Interviewer: How does a binder grip a surface where acidic side chains sit among hydrophobic patches and exposed backbone? That is the problem at this site on a NUDIX hydrolase family protein from Halalkalicoccus.

The target: MEPLQWFSTEEGLPSQPTVLQIRHGTKAFVSTANRVLLVKEQHTDGSPFWTLPGGGVKANESLAECLTRELFEELRCQAVIDKPVTTVWYAHSSKQKTFSVYTVFECSLLSIPESNEREGILEYQWLSPTSLPPTTLPQIRQIVESRSR

The starting nanobody: QVQLQQSGGGLVQAGGSLRLSCAASGRILVYNPVGWFRQAPGKEREFVGGIGSSGGSTTYADSVRGRFTISRDDAKATVYLQMNSLKPEDTAVYYCATGALPSLWRKQEGYNIWGQGTQVTVSS

Predicted complex (target, then binder):
């Protein structure tokens, strides 16, 4: 099992954590023809945002198993998981003192995606890194733009 | 276009051993389930064993349990099938496969990416 990519910036940590919990998840970076696969989801208040497909790891599954499951649940897609390429951090509510770390894997799809609204996926798009929707999450925008060619 | 490259195989005496290898570009064989199948002349392709993507969990067909071992070398991104105590009945073309649906990785129809096959012949 590859270790989590080391967190290299202290700006991503909460300013005064008392007890830290780290939750793990995975995101898929799938690109073809200079486009990247993003999915549209909703915040709790119903406002939309764009992100990489993926989600949190469940008990008794590896990060790769998690991502395979999430791609099938969210997009009805079969896929192969290649290598980890980066990580994304964010802090949860300060009362929980919880950080989420998403390992981002390169992946290849083996079937055509179909968004699954029951999993909260409103749509998917193959988007140009230079023309991402304004509601793309900042951390995801940074990843997509930094890896564009 | 993921391709699996197999190596190993050949002719061996009954009771002998062989090790088959399965590799792909990148690290696909580290992070995905890999199944081994075999097909003897005039027979259907059958499951031999597999290794999951998490922690190297393995399973085997009853006919090979205790004689065959599947392992993964993460550094080389390579999966091996170690075959010991070989019998003439093990003679077949052996295939590795990946790109499986999670619920179907013991069945050939659950796999989307296949190696080219390698002949194993066990002489009596």
């Amino acid at each position: 099992m590859e270790p989590l990519q080391w967190f290299s910036t202290e700006e991503g940590l909460p300013s005064q954590p008392t007890v830290l919990q780290i939750r793990h998840g995975t995101k898929a970076f799938v690109s073809t023809a200079n486009r990247v696969l993003l999915v549209k989801e909703q915040h709790t208040d119903g406002s939309p945002f764009w992100t990489l497909p993926g989600g949190g790891v469940k008990a008794n599954e590896s990060l790769a198993e998690c991502l395979t499951r999430e791609l099938f649940e969210e997009l009805r897609c079969q896929a192969v998981i290649d290598k980890p390429v980066t990580t994304v951090w964010y802090a949860h509510s300060s009362k929980q003192k919880t950080f989420s770390v998403y390992t981002v894997f390169e992946c290849s799809l083996l079937s055509i995606p179909e968004s699954n609204e029951r999993e909260g996926i409103l749509e998917y798009q193959w988007l140009s890194p230079t023309s991402l929707p304004p509601t793309t999450l900042p951390q995801i925008r940074q990843i997509v733009e930094s890896r564009s060619r | 276009q993921v391709q699996l490259q197999q190596s190993g195989g050949g002719l061996v005496q009954a009771g002998g051993s062989l090790r088959l290898s399965c590799a792909a570009s990148g690290r696909i064989l580290v992070y995905n389930p890999v199944g081994w199948f075999r097909q003897a002349p005039g027979k259907e392709r059958e499951f031999v064993g597999g290794i999951g993507s998490s922690g190297g969990s393995t399973t085997y067909a009853d006919s090979v349990r205790g004689r065959f071992t599947i392992s993964r070398d993460d550094a080389k991104a390579t999966v091996y099938l170690q075959m010991n105590s070989l019998k003439p009945e093990d003679t077949a073309v052996y295939y590795c496969a990946t790109g499986a649906l999670p619920s179907l990785w013991r069945k050939q129809e659950g796999y989307n990416i296949w190696g080219q096959g390698t002949q194993v012949t066990v002489s009596s």

Designer: It must cover the greasy parts while giving buried polar groups a partner. All structures and outcomes here are computed, with no measurement behind them. Numbering runs sequentially along each chain, rather than by an antibody scheme.

Interviewer: The first nanobody mutant is G52R/L101I. G52 in CDR2 has no steady contact, while L101 in CDR3 rests on target F72 and Q78. Is weaker binding predicted?

Designer: No, better binding is predicted, so it becomes the parent. R52 forms a salt bridge with target E65, the likeliest gain. I101 keeps only Q78, and binder S53 adds a hydrogen bond to target S62.

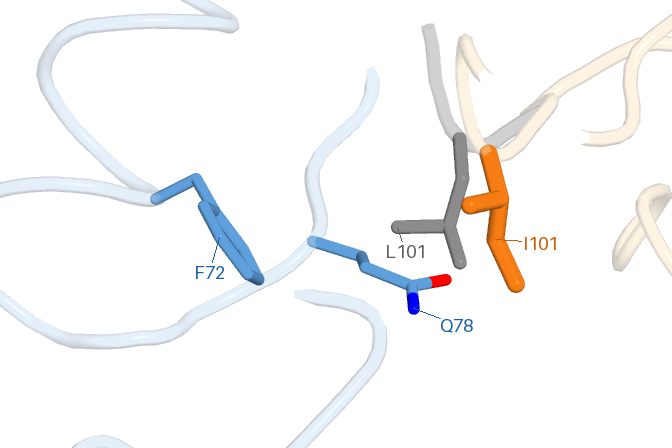
L101I, with the old side chain gray, the new one orange, and target F72 and Q78 blue. Throughout, dashed lines are the polar contacts of just the one model drawn; a bond that most other predictions lack is treated as absent in the text.

Interviewer: I28T/R52G changes that arginine and a CDR1 isoleucine lying against target V80 and D82. Improvement or liability?

Designer: A predicted liability. T28 only grazes D82 and the salt bridge disappears. New polar contacts elsewhere apparently cannot compensate.

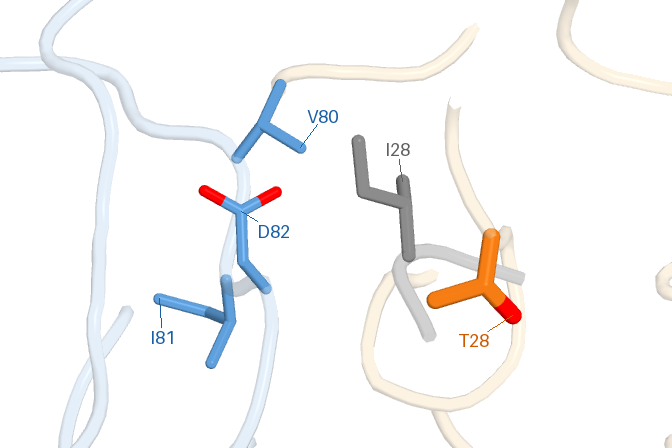
I28T beside target V80, I81 and D82.

Interviewer: Y31H/R52H replaces the arginine and CDR1's tyrosine, which lies across target A64, I81, D82, K83, P84 and F105. Would it outcompete the parent?

Designer: No, it's predicted to lose badly. H31 retains only A64, I81 and F105, and H52 hardly reaches target E65. Histidine is probably too small for one job and too weakly charged for the other.

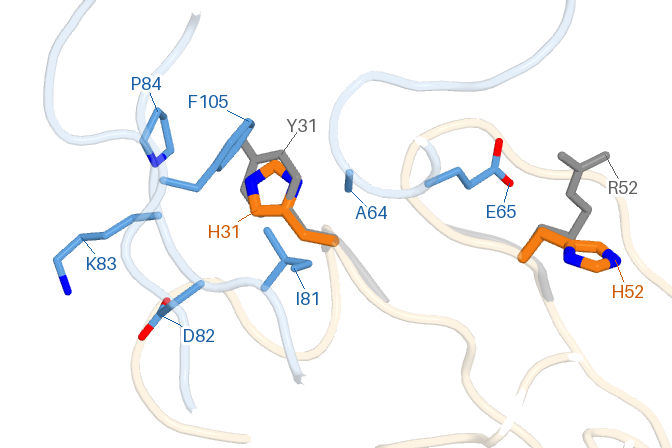
Y31H/R52H with target A64, E65, I81 through P84, and F105.

Interviewer: In CDR1, N32 touches target V80 and hydrogen-bonds to the I81 backbone; in CDR2, S53 bonds to target S62 and E65. Is N32Y/S53R expected to enhance or reduce affinity?

Designer: A large reduction is expected. No reliable pose emerges, but both replacements may be too bulky for these close polar contacts.

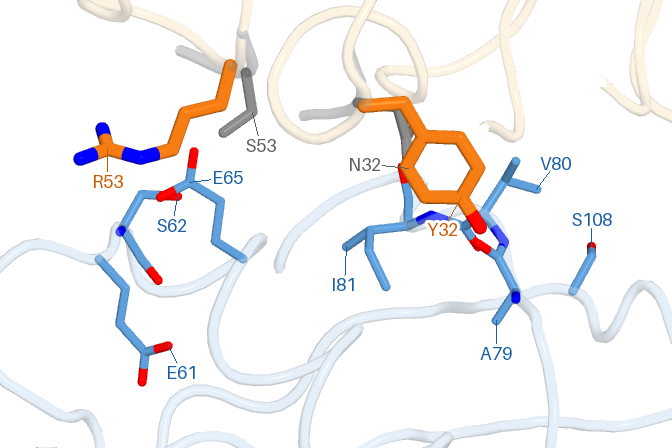
N32Y/S53R laid onto the parent's pose, near target S62, E65, V80 and I81.

Interviewer: In CDR3, I101 meets target Q78, and I113 meets target V80 and L110. For I101T/I113P, is weaker binding expected?

Designer: Yes, much weaker binding is expected. T101 touches target F72 and hydrogen-bonds to Q78, but P113 nearly loses both partners, and some CDR1 contacts go. Proline may distort the loop's base.

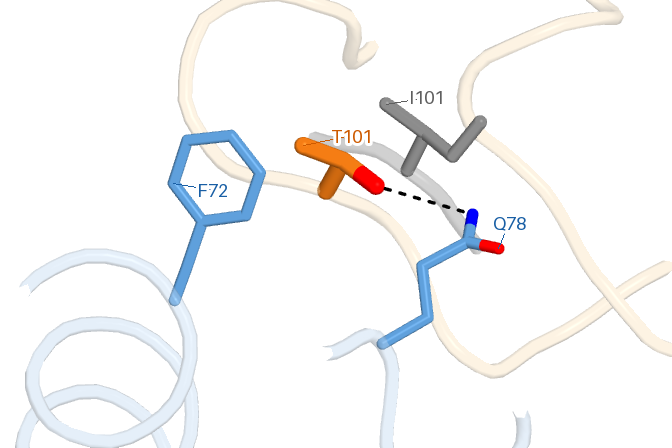
I101T beside target F72 and Q78.

Interviewer: Also in CDR3, W105 has no steady contact, while N112 hydrogen-bonds to target Q78 and touches target L110. Does W105L/N112L help or hurt?

Designer: It improves predicted binding and becomes the parent, retaining G52R/L101I. L112 nestles against Q78 and L110, while L105 remains unengaged. Hydrophobic packing plausibly outweighs the lost hydrogen bonding, though neither swap appears alone.

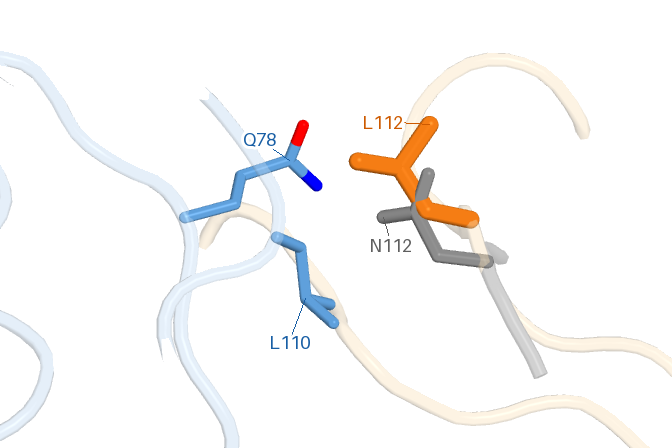
N112L beside target Q78 and L110.

Interviewer: Binder S53 now bonds only to target S62, and I113 leans on target L110. Would S53D/I113R outcompete this parent?

Designer: No, it's predicted to fall far behind. Both contacts survive, but D53 puts negative charge beside target E65, suggesting repulsion. R113 may suit its greasy neighbour poorly, and CDR1 loses contacts with target D82 and K83.

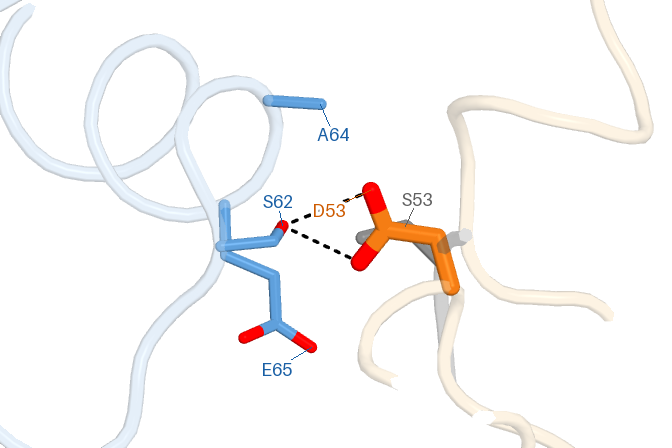
S53D near target S62, A64 and E65.

Interviewer: G26 in CDR1 brushes target D82, and G99 in CDR3 skims target Q78, V80 and L110. Is G26Y/G99S expected to raise or lower affinity?

Designer: To lower it sharply, with no dependable pose predicted. Either position might need glycine's smallness or backbone freedom.

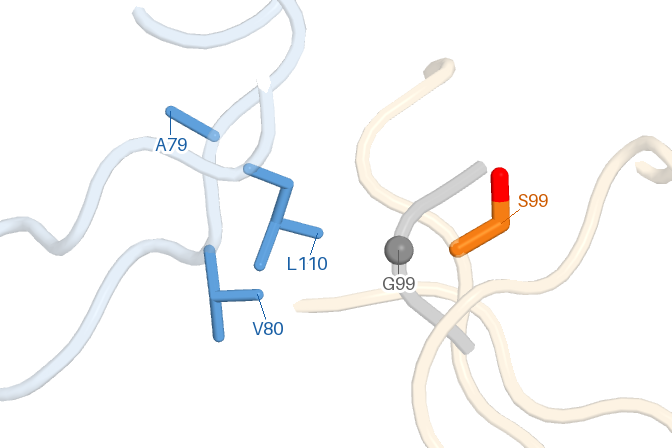
G99S near target A79, V80 and L110.

Interviewer: V30K/L104S alters CDR1 and CDR3 residues without steady target contacts. Is it predicted to bind less well than the parent?

Designer: Yes, weaker binding is predicted. Neither new residue engages, and binder R27 slips off target K83. The contacts don't really explain the decline.

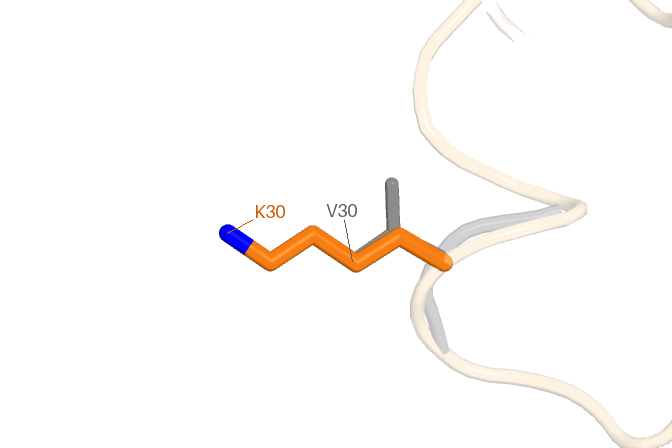
V30K, with no target residue close enough to draw.

Interviewer: S53A/L104S pairs the same CDR3 swap with a change to the serine bonding target S62. Benefit or liability?

Designer: A liability, as modelled. A53 touches target E65 but lacks the hydroxyl for that bond. This may matter, although L104S could be responsible in both mutants.

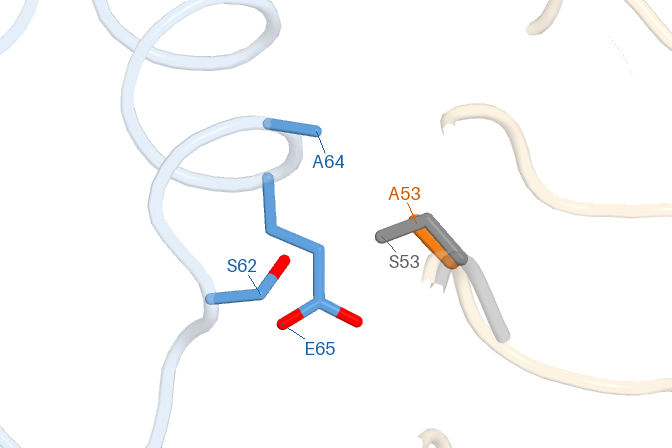
S53A near target S62, A64 and E65.

Interviewer: CDR3's A100 lightly contacts target T68 and Q78, and I113 sits against target L110. Would A100S/I113F beat the parent?

Designer: No, a heavy loss is predicted. The pose is uncertain, so crowding by the phenylalanine ring is only a guess.

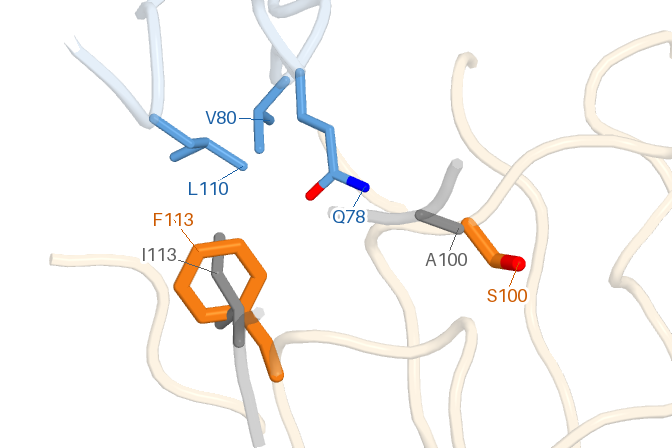
A100S/I113F with target Q78, V80 and L110.

Interviewer: Binder Y31 covers the patch around target I81, while R52 pairs with target E65 and now bonds to the target's N60 backbone. Is Y31Q/R52K enhancing or reducing?

Designer: It's expected to reduce affinity greatly. Q31 keeps only target I81 and D82, and K52 scarcely meets E65. The ring's breadth probably matters, and lysine's charge apparently cannot replace arginine's reach and hydrogen bonding.

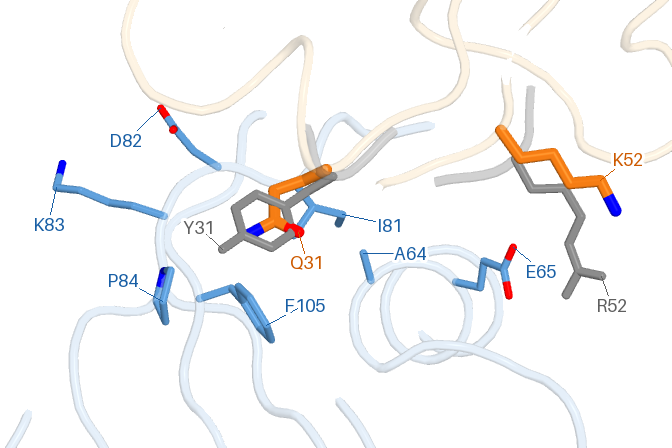
Y31Q/R52K with target A64, E65, I81 through P84, and F105.

Interviewer: R52S/G99L changes that same arginine and the glycine skimming target V80. Is a weaker binder expected?

Designer: Yes, a far weaker one is expected, without a trustworthy pose. Serine cannot form the salt bridge, and leucine may not fit.

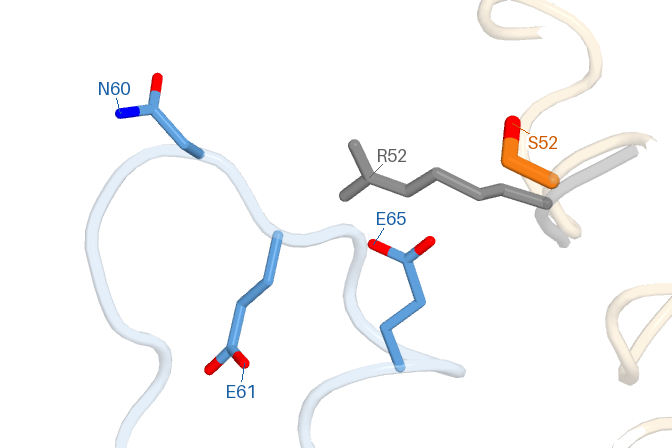
R52S laid onto the parent's pose, near target N60, E61 and E65.

Interviewer: I28R/G99Q replaces that glycine and the isoleucine against target V80 and D82. Does it help or hurt?

Designer: It hurts predicted binding severely, leaving the pose unresolved. Every mutant replacing G99 fares badly, suggesting tight space, though each carries another swap.

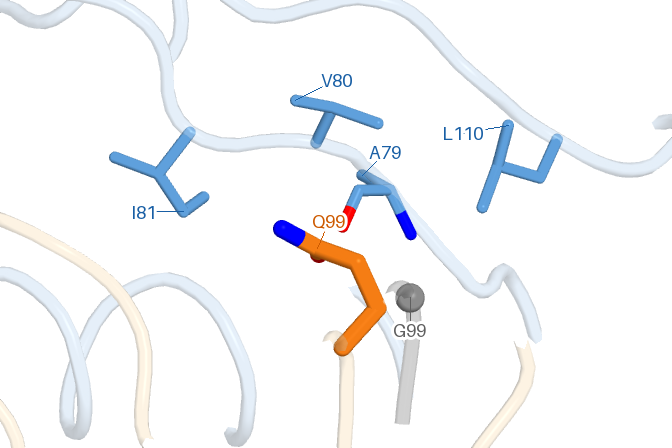
G99Q near target A79, V80, I81 and L110.

Interviewer: N32M/R52Y changes the asparagine bonding to target I81 and the arginine holding target N60 and E65. Would it outcompete the parent?

Designer: No, it's predicted to lose by a wide margin. No convincing pose appears, perhaps because methionine cannot reproduce the amide's hydrogen bond, nor tyrosine the salt bridge.

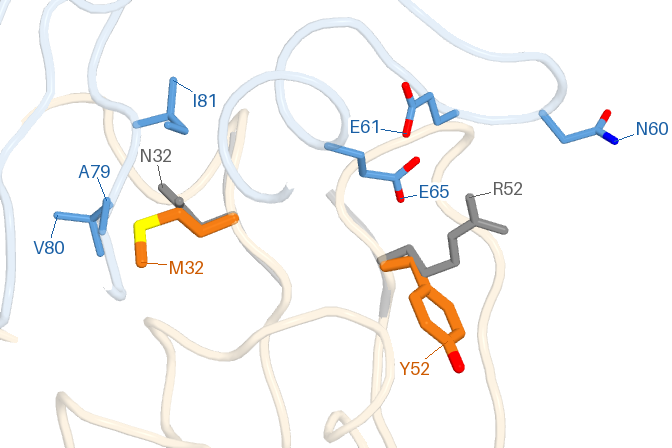
N32M/R52Y laid onto the parent's pose, near target N60, E65, V80 and I81.

Interviewer: Which design comes out best overall?

Designer: G52R/L101I/W105L/N112L, with a confidently modelled interface and far better predicted binding than the start.

Its sequence: QVQLQQSGGGLVQAGGSLRLSCAASGRILVYNPVGWFRQAPGKEREFVGGIRSSGGSTTYADSVRGRFTISRDDAKATVYLQMNSLKPEDTAVYYCATGAIPSLLRKQEGYLIWGQGTQVTVSS

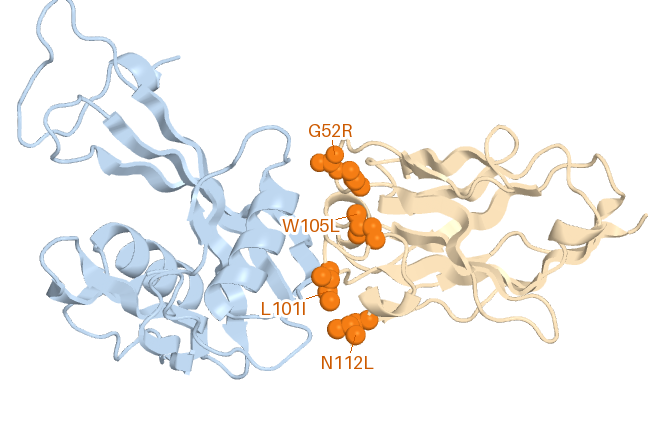
The final complex, with the target pale blue, the binder pale orange, and side chains differing from the start as orange spheres.

Interviewer: What does this target want from a binder?

Designer: In CDR1, the predictions favor a broad aromatic Y31 over target I81, P84 and F105, hydrophobic I28 against target V80, and N32's small amide bonding to the I81 backbone. In CDR2, they favor long, positive R52 reaching target E65 and N60, with S53's hydroxyl beside target S62. In CDR3, they favor aliphatic I101, L112 and I113 around target Q78 and L110.

Because the swaps come in pairs, individual preferences remain inferences. Still, the predictions argue against putting an acid near target E65, shrinking binder Y31, replacing R52, enlarging N32 or G99, making L104 polar, or placing proline, arginine or phenylalanine at binder position 113.